# Side-chain variation in a minibinder against a DUF1905 domain-containing protein

The target is a DUF1905 domain-containing protein from Actinomycetota.

Target sequence: MTEDDVSESWPLLGDPHEVTGFIEPMVWGRSRYTVLRVPASLVAAAEEAATRRVAGRLEDVAVNLALTRAPVIDDTFVWAGSSLLRRLRLETGDPVTGWLAPVDPDEVPVPDDLAEALAAAGLRERWDLQPPATRRRQLVPVDGAGTAATRARRIEALLRSL

Starting binder sequence: MTFDEFLARYGGLSAADFRRELQAFVADMDPAGVAQLIKDIKELRRKDPGAYRYNKQVLWEVIMAHIARLKAAAR

This is the structural model for those sequences.
């Protein structure tokens, strides 16, 4: 629950900023999205640190998210898509508390079990050579696994894809 | 008045009357007060999930409307 746990994964480029709000619907065109607005102070800190990526804890869950804007909403926000909402155990209209801080968009920490699996397979270098955005995308299914068995299968699949 | 005291006093009202009292309860809150209320609602969700689910829609609608009013007043 502390910034220490998050900073071990993502070095912070600025101070934590408290986040309080609700998971809100955002209608854009014919689509409905879910978002969490973030404080202007966080946005200013991220600009000062030359990053749009923030990390911290929301509802005791470690998160790493991109600051986003859209023409239909006047505040900067982060997407609260189905994967994130499932991790947070939240839905539209639910309150959210936590903190976020600017982080380096190129840092993509590897969970201990994946790191062990990569090392055992001799694949750590192949993993490291992928772009950061690719590495983040590949982690999504692993991070979203609901059981240890599912997580292990998704790690195995990730290894086969390298 | 605390949010717990508000609920104890007004939580049994009809949805329309509860909404009216909640609107009055938040009317003078500044952004810091709204942030504290959101934390209080989160605590309600944790300690009494049934009361939270019953009131969730009205809580969400009234608070979001008040946030919009605060933003408009700040220009």
């Amino acid at each position: 629950m502390t910034e220490d746990d998050v900073s071990e994964s993502w070095p912070l480029l600025g101070d934590p900023h408290e986040v309080t709000g609700f998971i809100e619907p955002m209608v854009w065109g014919r689509s409905r999205y879910t978002v969490l607005r973030v404080p202007a102070s966080l946005v200013a800190a991220a600009e000062e640190a030359a990053t749009r990526r923030v990390a911290g804890r929301l509802e005791d869950v470690a998160v790493n998210l991109a600051l986003t804007r859209a023409p239909v909403i006047d505040d900067t926000f982060v997407w609260a898509g189905s994967s994130l909402l499932r991790r947070l155990r939240l839905e539209t209209g639910d309150p959210v508390t936590g903190w976020l801080a600017p982080v380096d968009p190129d840092e993509v920490p590897v969970p201990d079990d994946l790191a062990e699996a990569l090392a055992a397979a001799g694949l750590r270098e192949r993993w490291d050579l992928q772009p950061p955005a690719t590495r983040r995308r590949q982690l999504v299914p692993v991070d979203g696994a609901g059981t240890a068995a599912t997580r292990a299968r998704r790690i195995e699949a990730l290894l086969r894809s390298l | 008045m605390t949010f717990d005291e508000f609920l104890a006093r007004y939580g049994g009202l009809s949805a329309a009357d509860f909404r009216r009292e909640l609107q009055a309860f938040v009317a003078d809150m500044d952004p810091a007060g709204v942030a504290q209320l959101i934390k209080d609602i989160k605590e309600l969700r944790r300690k009494d999930p049934g009361a939270y689910r019953y009131n969730k829609q009205v809580l969400w609608e009234v608070i979001m409307a008040h946030i919009a009013r605060l933003k408009a007043a700040a220009r």

All structures and effects described here come from computational prediction rather than measurement, and real binding may differ.

(1) The first mutant carries R45L/K56T, and its predicted binding is much weaker than that of the starting design, which remains the baseline. In that design, binder R45 on helix 3 forms a salt bridge with target D94 and a hydrogen bond to the backbone of target R89. Binder K56 on helix 4 pairs with target E91 and D94, bonds to the T92 backbone and lies against G93. The mutant cannot be placed reliably on the target. Removing positive charge beside this acidic patch is a plausible cause, although the two edits cannot be judged separately here.

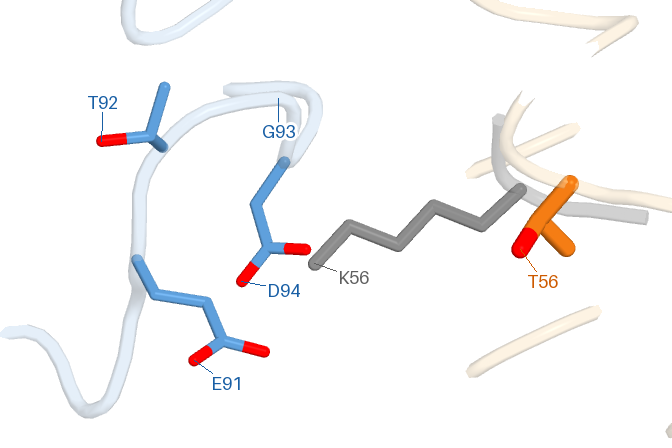
K56T is overlaid on the earlier design's pose near target E91, T92, G93 and D94, with the old side chain in gray, the new one in orange and target residues in blue. Only one of the repeated predictions is pictured each time, with dashes for its possible hydrogen bonds; the text goes by what most predictions agree on, which may be fewer bonds.

(2) With I38Y alone, predicted binding is also much weaker. Binder I38, on helix 3, rests against T20 and F22 in a target strand, whereas the tyrosine mutant has no dependable bound arrangement. A compact aliphatic side chain probably fits this surface more easily than a long ring with a polar tip.

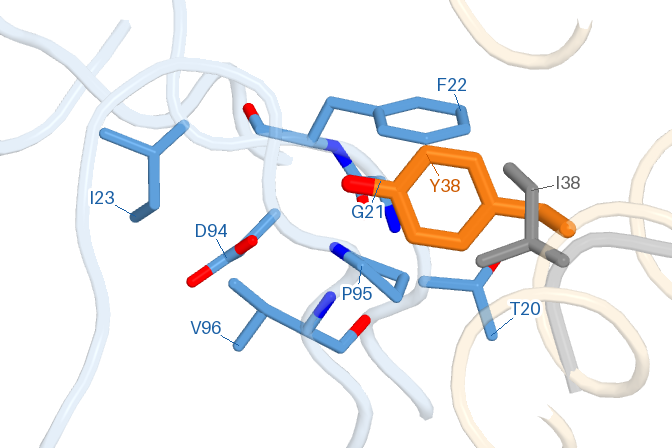
I38Y is superimposed on the earlier design's pose, beside target residues including T20, F22 and P95.

(3) The helix 4 pair I63M/K71N gives stronger predicted binding and becomes the baseline. Binder M63 keeps the contact that isoleucine makes with target F22, and binder I67 now touches the same ring. Binder K71 forms a salt bridge with target D75 but sits near the positive target R37; asparagine instead offers D75 a neutral hydrogen bond. Either fuller packing around F22 or relief of charge repulsion could account for the gain.

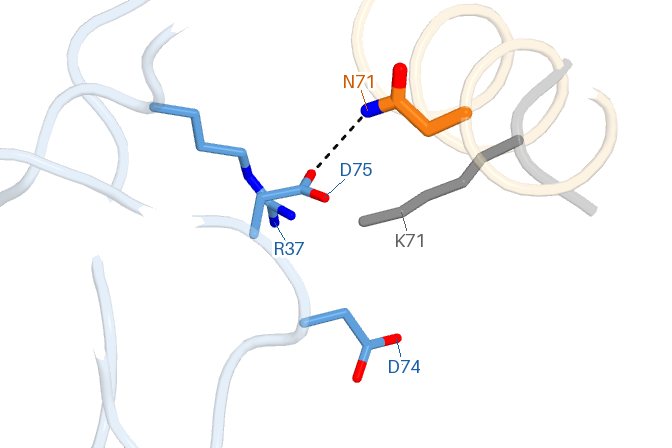
K71N is shown with target R37, D74 and D75.

(4) W60Y, also on helix 4, makes predicted binding much stronger and is carried forward. Binder W60 spreads across target F22, E24, P25 and G93, while tyrosine retains only F22 and G93. The benefit belongs to this single edit, yet the reduced set of contacts does not explain it. One possibility is that the smaller aromatic ring lets the helix settle more comfortably against the target.

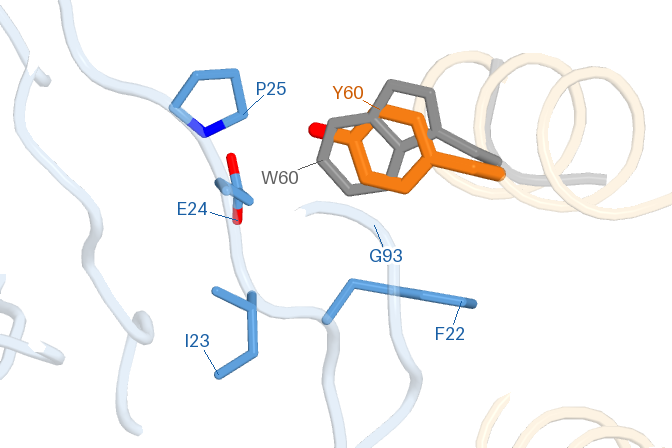
W60Y appears among target F22, E24, P25 and G93.

(5) Predicted binding is much weaker for M63Q, so methionine stays. Binder M63 lies against target F22, and with glutamine in its place the prediction finds no convincing position for the binder. The two side chains are similar in length, which points to chemistry more than size. An amide pressed against a phenyl ring would presumably give up hydrogen bonds to water without finding good replacements.

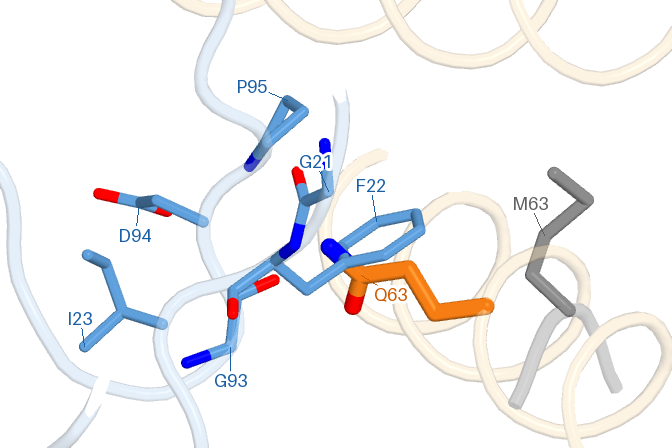
M63Q is laid over the earlier design's pose near target G21, F22, G93 and P95.

(6) The mutant K39R/M64Q leaves predicted binding essentially unchanged, and neither edit is kept. Arginine at binder position 39 preserves the lysine's salt bridge with target E18. At binder position 64, methionine touches target F22 and E24, whereas glutamine stays against F22 and hydrogen bonds to E24. Binder Y60 also reaches target E24, and binder R75 pairs with target D75. These additions bring no net advantage, perhaps because polar contacts at a protein surface must compete with water.

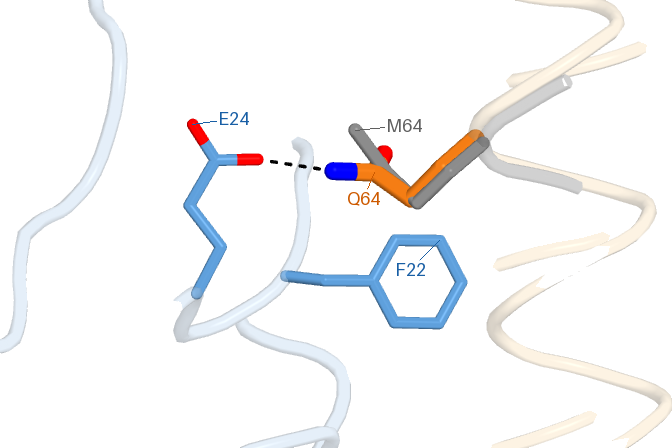
M64Q is shown beside target F22 and E24.

(7) Combining I38F/K39A/K42N on helix 3 results in much weaker predicted binding. Binder F38 keeps the isoleucine's contacts with target T20, G21 and F22 and adds P95, but binder A39 gives up the salt bridge with target E18 and only grazes T97. Binder N42 stays against target P95, replaces the lysine's salt bridge to E59 with a hydrogen bond, and loses T97. Elsewhere, binder Y52 gains packing against target D94, while binder A35 leaves target T20 and binder R45 loses its salt bridge to D94. The lost charge pairs, a helix displaced by the larger ring, or both may be responsible.

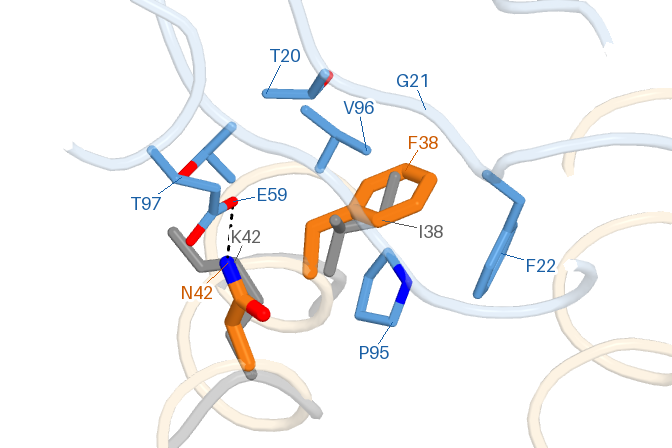
I38F and K42N are drawn with target residues including T20, F22, E59, P95 and T97.

(8) For I38W/I41F/K42N, predicted binding is again much weaker, and the baseline stands. Before the edits, binder I38 covers target T20, G21 and F22, binder I41 touches target P95, and binder K42 engages target E59, P95 and T97. Afterwards, the complex is too uncertain for contacts to be assigned. Two large rings on neighboring turns of helix 3 may crowd the target strands, though the effect cannot be pinned on any one edit.

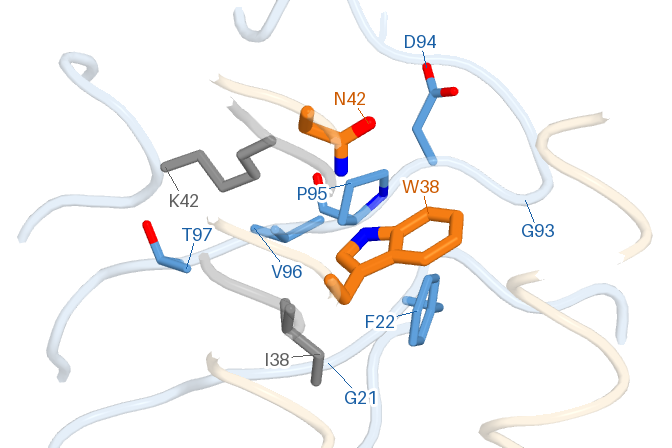
I38W and K42N are overlaid on the earlier design's pose near target G21, F22, P95 and T97.

(9) K42A/M63T/N71K yields stronger predicted binding, and all three edits enter the baseline. Binder A42 keeps only target P95 from the lysine's partners, giving up E59 and T97. Meanwhile, binder K39 gains packing against target T20 and T97, and binder R45 against target L90. Binder T63 meets target F22 as methionine does, so this position can accept some polarity, possibly because threonine, unlike glutamine, has a methyl group to offer the ring. Where binder N71 only brushes target D75, the restored lysine forms salt bridges with D74 and D75, despite the nearby target R37. Closer seating of helix 3 and the added charge pairs are both reasonable explanations, but the mutant does not separate them.

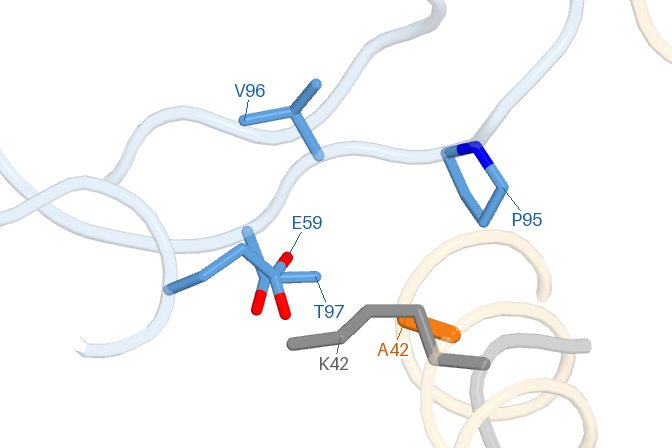
K42A is shown with target E59, P95, V96 and T97.

(10) Predicted binding is weaker with I38Q/I41M/R45F, which is set aside. Binder Q38 holds target T20 and F22 but loses G21, while binder M41 adds target F22 to the existing P95 contact. Binder F45 lies against target L90, D94 and P95, without the arginine's salt bridge to D94 or its bond to the R89 backbone. The hydrogen bond from binder Y52 moves from target D94 to the G93 backbone, binder A42 takes over target T97 from binder K39, and binder R53 touches target E91. The new packing apparently fails to repay the lost polar interactions around target D94, although the amide at binder position 38 may also contribute.

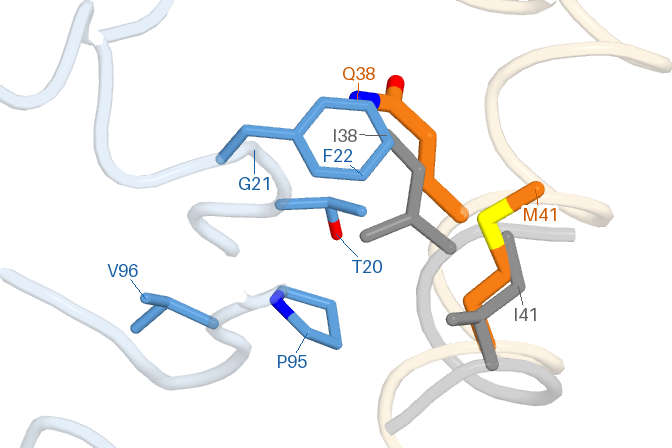
I38Q and I41M appear beside target T20, G21, F22, P95 and V96.

(11) When I38Y is made in the present baseline, predicted binding is weaker, and isoleucine is retained. This time the tyrosine can be placed: it touches target T20, G21 and F22, just as isoleucine does, and binder I41 additionally reaches F22. The contacts therefore give no clear reason for the decline. Still, the same edit loses in two backgrounds, which suggests that the site prefers the shape of isoleucine.

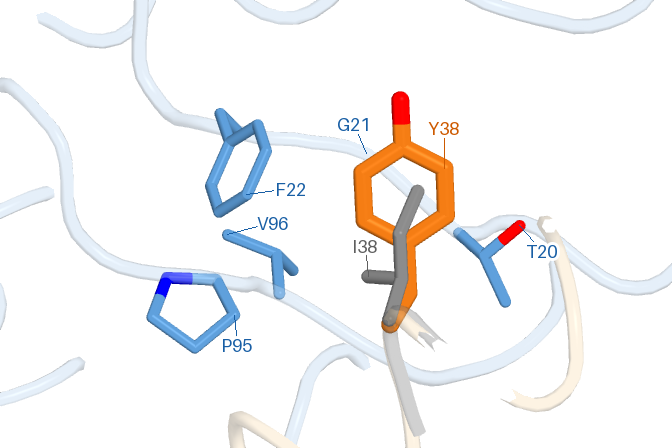
I38Y is drawn with target T20, G21, F22, P95 and V96.

(12) The double mutant R45V/Y60V shows weaker predicted binding and is not adopted. Binder V45 touches only target P95, in place of the arginine's interactions with R89, L90 and D94. Binder V60 remains against target F22 but no longer extends to G93. Valine seems too short to do the work of either residue, and its modest helix propensity could add to the cost. How the loss divides between the positions is unknown.

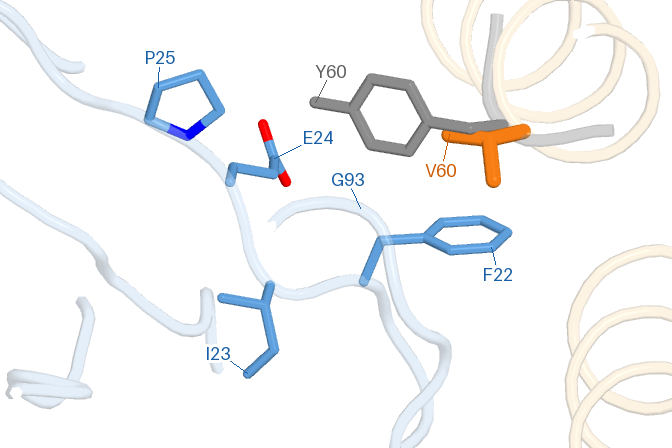
Y60V is shown among target F22, I23, E24, P25 and G93.

(13) I41K leads to weaker predicted binding, leaving the baseline as it is. Binder K41 preserves the isoleucine's contact with target P95 and adds F22, and binder I38 also reaches P95. Binder R45, however, abandons target D94 and the R89 backbone for E59 and the P95 backbone, while binder Y52 loses its packing against D94. The lysine may be costly both because it brings charge to a nonpolar contact and because it redirects the arginine one helical turn away.

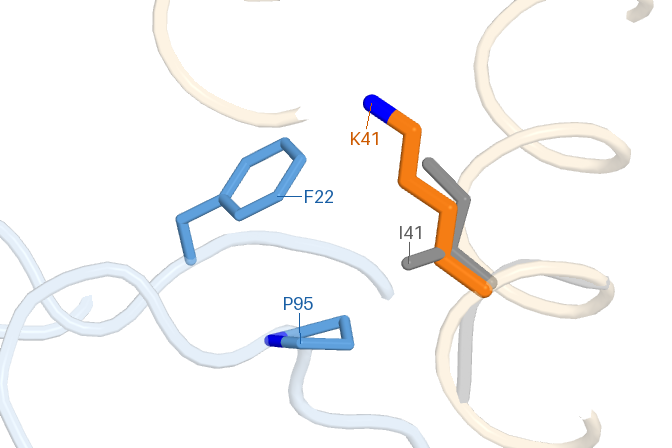
I41K appears next to target F22 and P95.

(14) With Q57E, predicted binding is about the same, and the edit is not carried forward. Binder position 57 lies on helix 4, but neither glutamine nor glutamate there makes a lasting contact with the target. The added negative charge is probably too far from the target's acidic residues to matter.

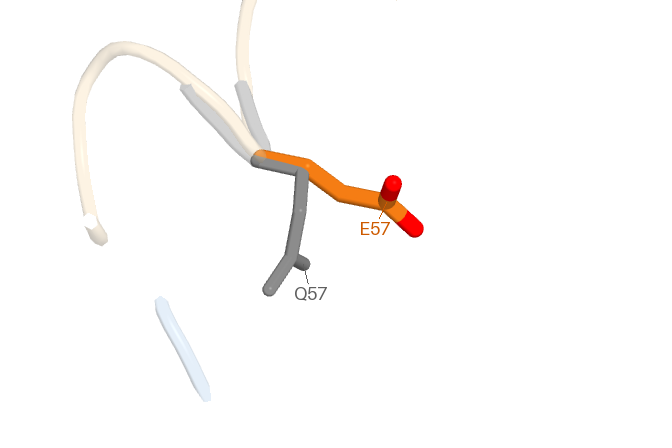
Q57E is shown with no target residue near enough to be drawn.

(15) K56S makes no appreciable difference to predicted binding, so the baseline keeps its lysine. Binder K56 forms salt bridges with target E91 and D94, bonds to the T92 backbone and touches G93, whereas serine maintains none of these. The contacts alone would suggest a loss and do not explain the result. The lysine's interactions may only just repay the cost of desolvating and ordering it. By inference, R45L is the likelier source of the decline in the first mutant, although both the background and the replacement at position 56 differ.

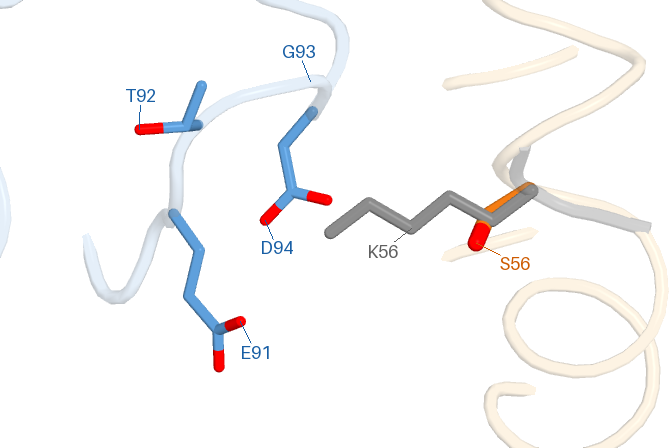
K56S is drawn beside target E91, T92, G93 and D94.

(16) Predicted binding holds roughly steady with D4A, which is not kept. Binder position 4 belongs to helix 1, and neither aspartate nor alanine there engages the target consistently. A neutral outcome fits a position outside the interface.

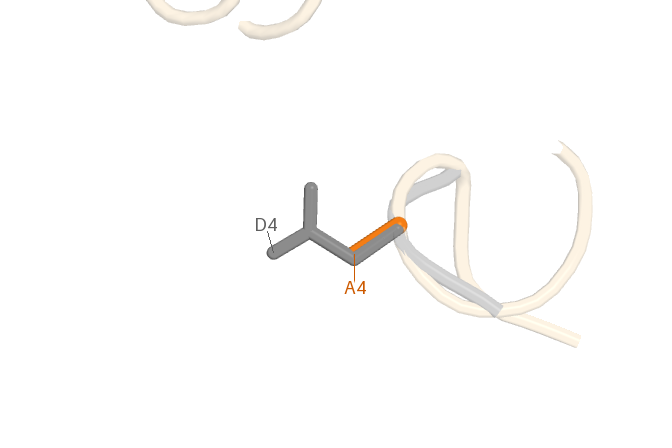
D4A is shown with no target residue within drawing distance.

The best design overall is the mutant from paragraph 9. It differs from the start by K42A/W60Y/I63T, position 71 having returned to lysine. Its predicted binding is much stronger than that of the starting design, and its interface is modelled with confidence.

Final binder sequence: MTFDEFLARYGGLSAADFRRELQAFVADMDPAGVAQLIKDIAELRRKDPGAYRYNKQVLYEVTMAHIARLKAAAR

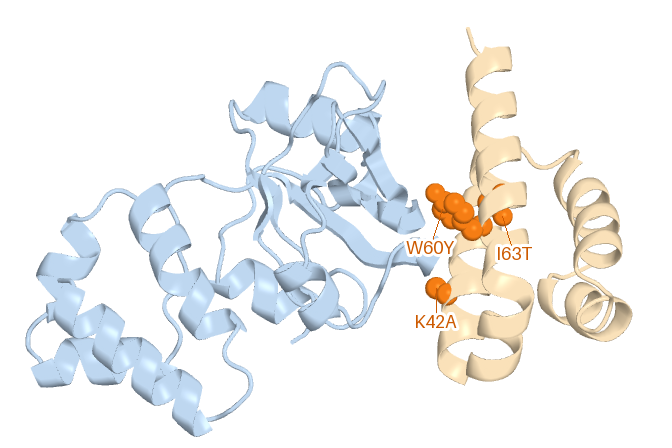
The whole final complex is shown with the target in pale blue, the binder in pale orange and the side chains that differ from the start as orange spheres.

Taken together, the predictions favor a binder whose helices 3 and 4 cover target F22 and P95 with side chains of moderate size. On helix 3, this means isoleucine at binder position 38 against target T20, G21 and F22, with nonpolar I41 and small A42 against target P95. On helix 4, tyrosine at binder position 60 is the best-supported choice, lying on target F22 and G93, while binder T63 and M64 complete the packing around F22. Binder position 63 also accommodates methionine or isoleucine, and the support for A42 and T63 comes only from a combined mutant.

Around this center, the predictions favor positive side chains facing the target's acidic residues. Binder R45, which shares target D94 with binder Y52, appears the most important, since every mutant that replaces it or breaks that salt bridge has weaker predicted binding, although none edits it alone. Binder K39, R46 and K71 pair with target E18, E59 and the D74–D75 loop, respectively, but their individual worth is unresolved, and binder K56 appears dispensable despite its contacts. The binder substitutions to avoid, on this computed evidence, are aromatic rings at 38, lysine at 41, nonpolar replacements at 45, a return to tryptophan at 60 and glutamine at 63.